Client: What surface of the target, a RidA family protein from Actinomycetota, does this 92-residue minibinder cover?

Target sequence: MTASNEVGEIQCPGDIAGQARYILQKAERTLDSVGLSMSDVVFTRDFITTTEGYGATGAVRREVFGDHLPAATGVIVAGLLRSGALIEIEVVAHRGG

Starting binder: MHLFVKYRATSLEQLGTANRIRNEIRREEPSISISISVVIRELGGLIIDVDIRLTAHDGATAREMRELFERVARKHGANVGDFRFVLDDSDS

Predicted structure:
């Protein structure tokens, strides 16, 4: 997921932590809309084009996930498909039986 | 016995349908554990990979679980041809 709005425009240009917040809020709305929740998120993977400001995403994650913090990893990539994206987050959710 | 059900949803409606199928089976057949895993990514558009696992605790076979899943899926308006089934006879 990228920080794209309904018309495909990247929000928070130049602000990787702002983009991360937008993505995670979008993920929350997406999961809630189908009867899942952010507490079902077990893993996220970050794809970033810069490390500038990336350290601030930890506080964003704690704000969004609270006490239910998923496993996380991140990799630096040469670029992302959506123009202006500094970060893309893959979200993995699991709800047991 | 396990049944794995693999499905690629291209819409939130399709993802919601998969979760409703899980919830109904969970209510109707308490002897079967049913879990759902989803991977949400963006690759030129929304892509949602859905993995559903049914585990029988009381001797139901993978084939019987597939028949149950297909029946409930049809009830919710899903096209059962969109699901890929993997039958696993191992106990776990």

Consultant: It covers an exposed strand edge, the neighbouring helix and both ends of the target chain. The binder's second strand pairs with target V91, A93, R95 and G97, while its first helix lies against target T30 and V34. All structures and effects of sequence changes here come from computational prediction, not measurement.

Client: Each trial is compared with the best design so far, the parent sequence. What does G16→R do in the first helix?

Consultant: It is predicted to improve binding and is carried forward. Glycine only grazes target V34, whereas arginine rests against target S33 and makes a backbone hydrogen bond with it. Binder L12 and L15 gain packing on the target helix, though N19 and R22 lose hydrogen bonds. Replacing flexible glycine may steady the binder's helix.

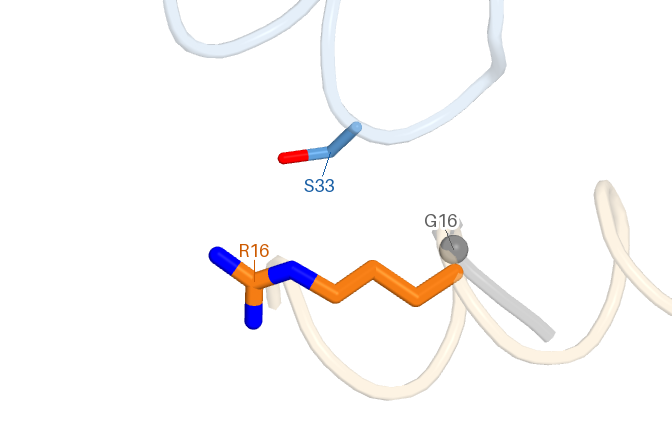
G16→R beside target S33, with the old binder overlaid on the new pose, the old side chain gray, the new one orange and target residues blue. Here and below, any dashes link polar atoms that lie close in one sampled model; the text goes by what most predictions agree on, which may be fewer bonds.

Client: What about L15→F + E42→R, in the first helix and second strand?

Consultant: Predicted affinity is far lower, so the parent sequence stays. Binder L15 sits against target T30, S33 and V34, and E42 hydrogen-bonds to target T2 and S4 and pairs with R82. The variant cannot be placed reliably, leaving its contacts unknown. Added bulk, reversed charge or both could be responsible.

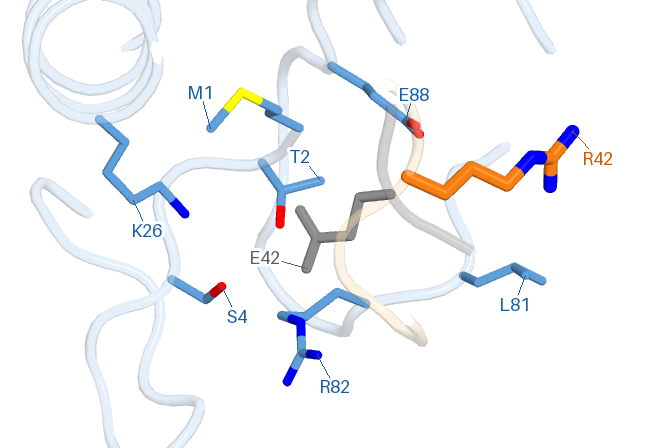
E42→R with target M1, T2, S4, K26 and R82.

Client: And R16→L + E42→Q?

Consultant: This is a poorer predicted binder and is dropped. Leucine still touches target S33 but lacks the backbone hydrogen bond. Glutamine keeps only a bond to the backbone of target T2, giving up the salt bridge to R82. The trial cannot separate the two effects.

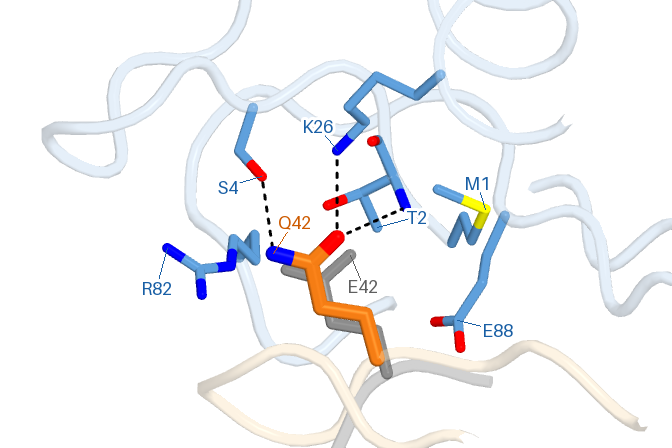
E42→Q among target M1, T2, S4 and R82.

Client: How does A18→L fare in the first helix?

Consultant: The predicted effect is positive, and it joins the parent sequence. Alanine has no steady target contact and leucine merely brushes target V34, so contacts explain little. Leucine might improve packing within the binder.

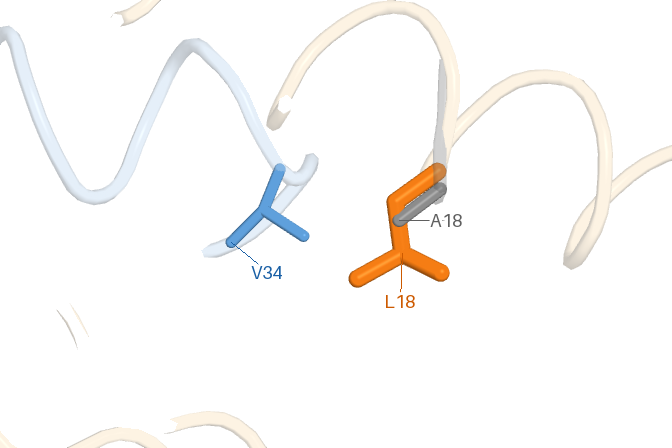
A18→L near target V34.

Client: Next door, what does N19→Q do?

Consultant: Predicted affinity is about the same, so asparagine stays. Both amides lie against target V34, and the longer glutamine also reaches G35 without evident benefit.

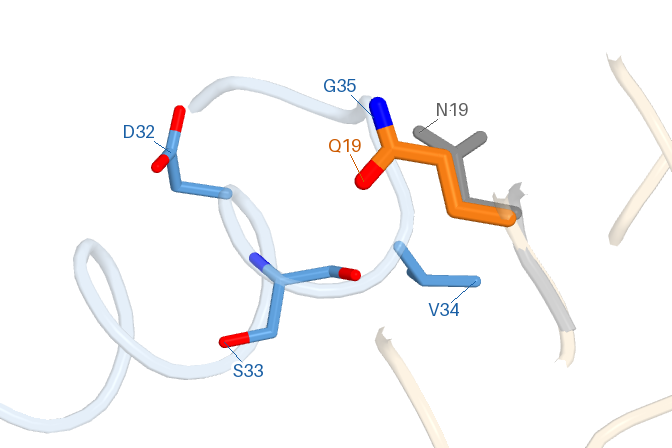
N19→Q beside target V34 and G35.

Client: What of L15→W + R22→Y, in the same helix?

Consultant: The pair is predicted to impair binding severely and is discarded. Tryptophan retains target T30 and V34 and hydrogen-bonds to S33, but binder L12 loses its packing and R16 its backbone bond. Tyrosine rests on target V34 where arginine hydrogen-bonded to its backbone. The large rings may disturb how the helices meet.

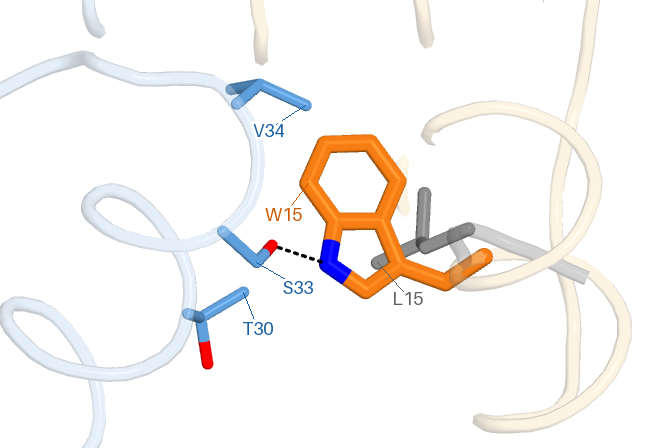
L15→W with target T30, S33 and V34, the old binder overlaid on the new pose.

Client: And E42→A alone?

Consultant: Predicted binding is essentially unchanged, and glutamate stays. Alanine still touches target M1 but loses hydrogen bonds to T2 and S4 and a salt bridge, here with target K26. These polar contacts seem dispensable, perhaps because water competes for them. Losing glutamate alone therefore probably does not explain the earlier paired results.

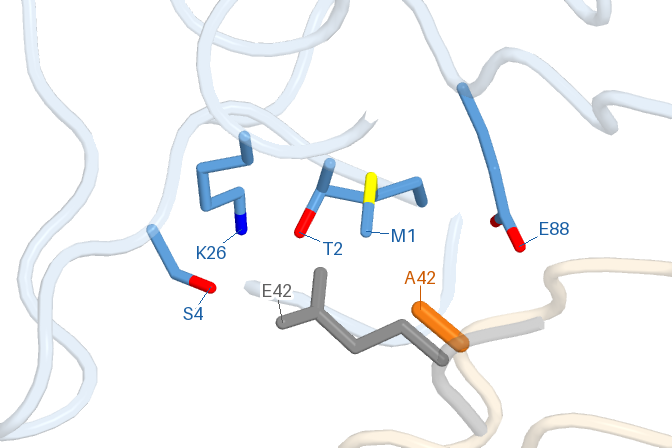
E42→A with target M1, T2, S4 and K26.

Client: What happens with N19→L + R41→K, in helix and strand?

Consultant: Predicted affinity is lower, and neither is kept. Leucine touches target L36 as well as V34, while binder L12 and L15 lose target T30. Lysine scarcely reaches target E90, with which arginine forms a salt bridge. Either the altered helix packing or the lost charge pairing could matter.

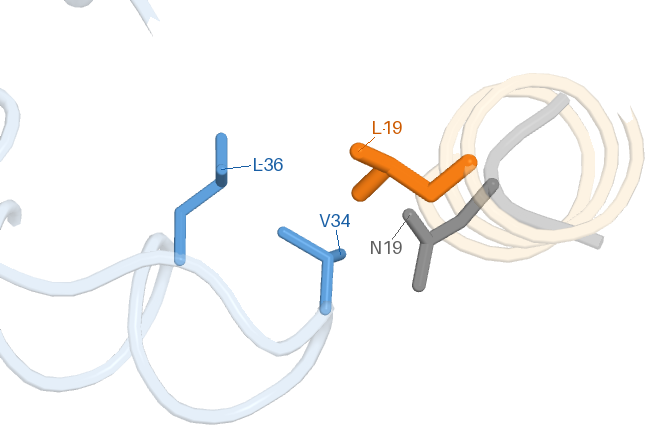
N19→L near target V34 and L36, the old binder overlaid on the new pose.

Client: What about V38→I, midway along the second strand?

Consultant: The predicted effect is neutral, so valine remains. Isoleucine preserves the backbone pairing with target A93 and the packing on L31. Its extra carbon reaches target V34 and L36, apparently fitting without helping.

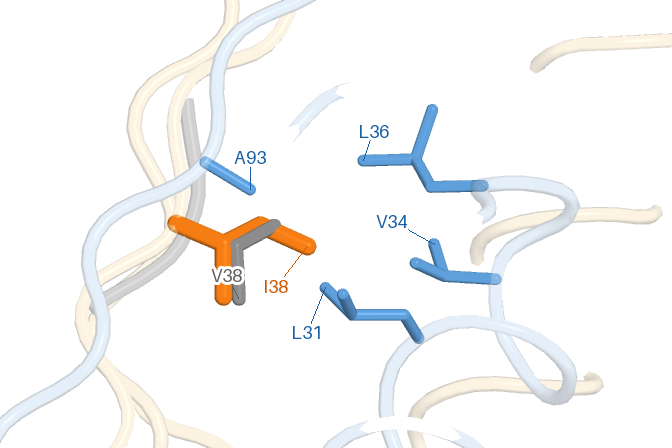
V38→I among target L31, V34, L36 and A93.

Client: And V38→F?

Consultant: That makes a much poorer predicted binder and is dropped. The backbone still pairs with target A93, but the side chain trades target L31 for L36 and A93. Binder L15 and R16 lose contacts with the target helix, while N19 and R22 gain others around target R95. The ring probably exceeds the room that valine and isoleucine fit into.

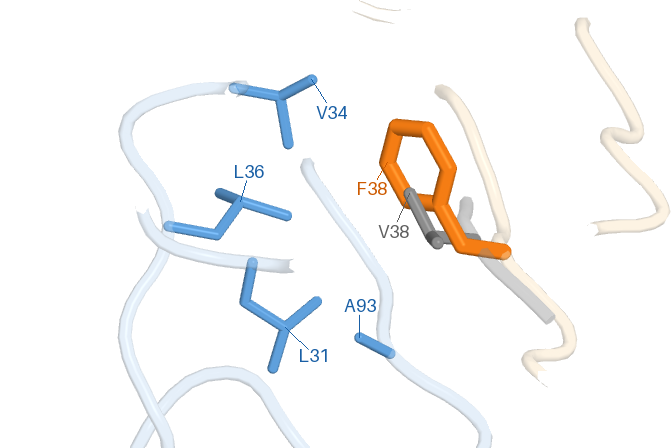
V38→F among target L31, V34, L36 and A93.

Client: Earlier in that strand, how does I34→N + I36→Q fare?

Consultant: The predicted effect is negative, so both isoleucines stay. Backbone pairing with target G97 and R95 survives, but binder position 36 exchanges packing on target L36 for a hydrogen bond to the backbone of target V34. Lost hydrophobic contact may be the cost, or the loss of isoleucine's preference for strands at either position.

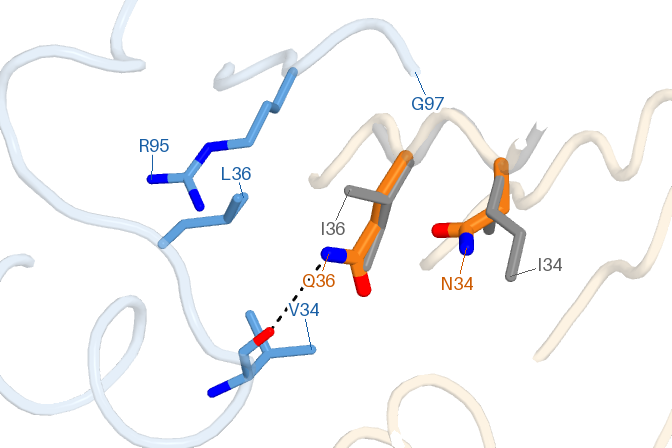
I34→N + I36→Q with target V34, L36, R95 and G97.

Client: What about L12→V + I48→V, in the first helix and third strand?

Consultant: Predicted affinity is higher, and both enter the parent sequence. Previously both residues pack on target T30, with L12 also on target S33; the valines barely reach that helix. Binder V38 shifts from target L31 to L36 and A93. Smaller side chains may let the binder settle differently, though neither replacement can be credited alone.

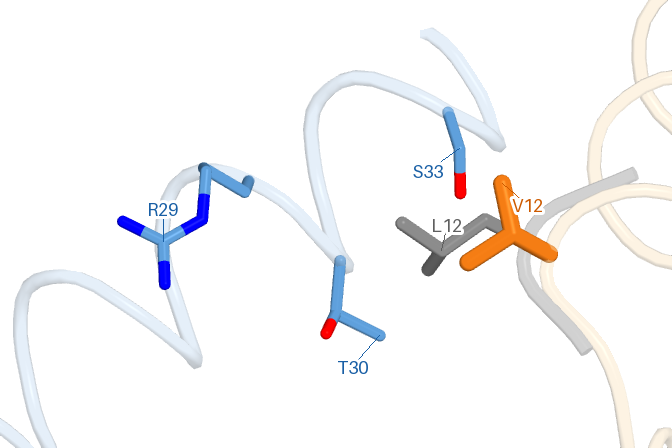
L12→V near target R29, T30 and S33.

Client: What does S37→R do in the second strand?

Consultant: It leaves predicted binding about level and is not adopted. Serine's hydrogen bond to target H94 gives way to packing on target V92, and binder I36 also loses its bond to H94. The gain and losses may offset each other.

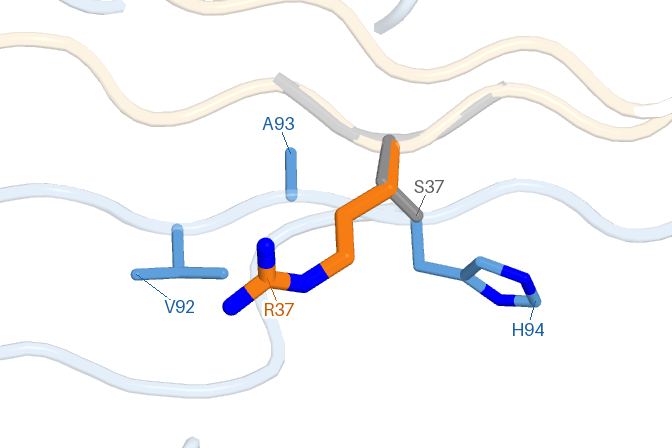
S37→R beside target V92, A93 and H94.

Client: And R16→N, back in the helix?

Consultant: This is an equally good predicted binder, roughly, and arginine stays. Packing on target S33 is exchanged for a backbone hydrogen bond with it. That suggests the earlier gain over glycine does not require a positive charge.

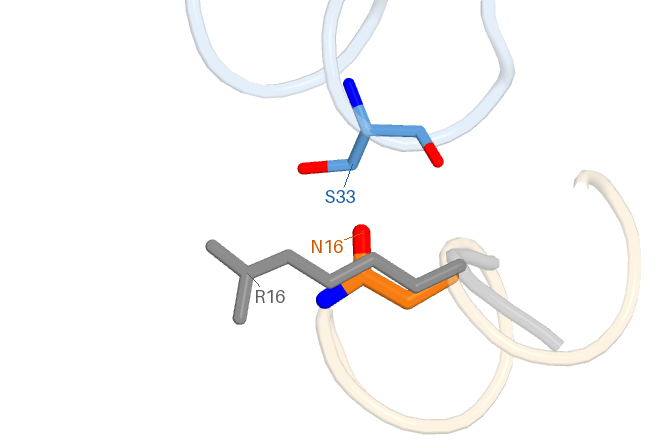
R16→N beside target S33.

Client: How about E42→G?

Consultant: Predicted affinity hardly moves, and the parent sequence stands. Glycine gives up the bonds to target T2, S4 and K26 and only skims M1 and E88. As with alanine, the glutamate appears unnecessary.

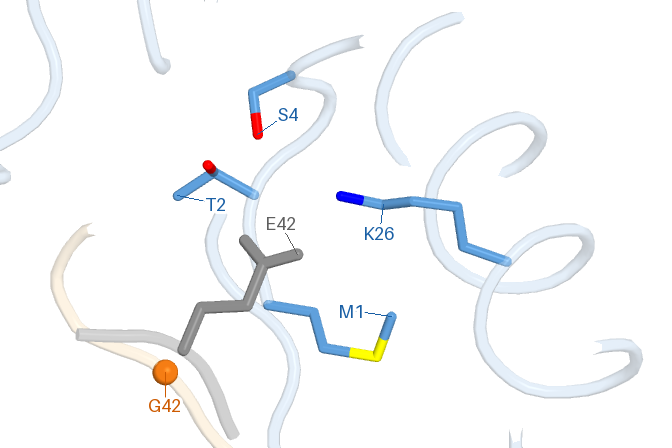
E42→G with target M1, T2, S4 and K26.

Client: And S35→Q, in the second strand?

Consultant: No real change in binding is predicted, so serine remains. Both residues lie against target G96, and the longer side chain finds no new partner.

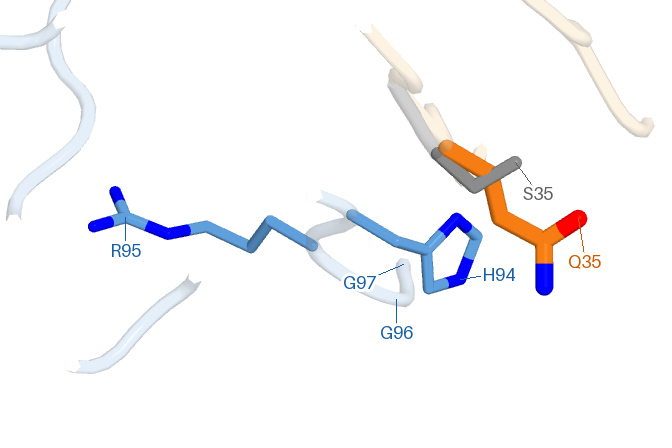
S35→Q near target H94, R95, G96 and G97.

Client: Which design comes out best overall?

Consultant: The one carrying L12→V + G16→R + A18→L + I48→V. It is a far better predicted binder than the start, with a confidently modelled interface.

Its sequence: MHLFVKYRATSVEQLRTLNRIRNEIRREEPSISISISVVIRELGGLIVDVDIRLTAHDGATAREMRELFERVARKHGANVGDFRFVLDDSDS

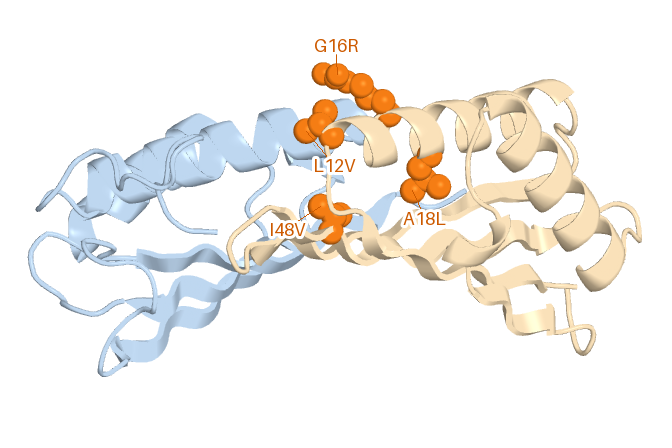
The final complex, with the target pale blue, the binder pale orange and side chains that differ from the start as orange spheres.

Client: So what does this target want from a binder?

Consultant: The predictions favor a strand whose backbone at positions 34, 36, 38 and 40 pairs with the target's edge. Branched hydrophobic side chains suit it: isoleucine at 34 and 36, and valine or isoleucine at 38. Binder I40, never varied, packs around target L31, and binder R41 pairs with target E90. Binder positions 35 and 37 tolerate longer polar residues, and 42 tolerates very small ones.

Around the target helix, they favor leucine at binder positions 15 and 18, arginine or asparagine at 16, an amide at 19, and valines together at 12 and 48.

They disfavor phenylalanine at 38 most clearly. The other warnings come only from paired replacements: aromatics at 15 with arginine at 42 or tyrosine at 22, polar residues at 34 and 36, leucine at 16 with glutamine at 42, and leucine at 19 with lysine at 41.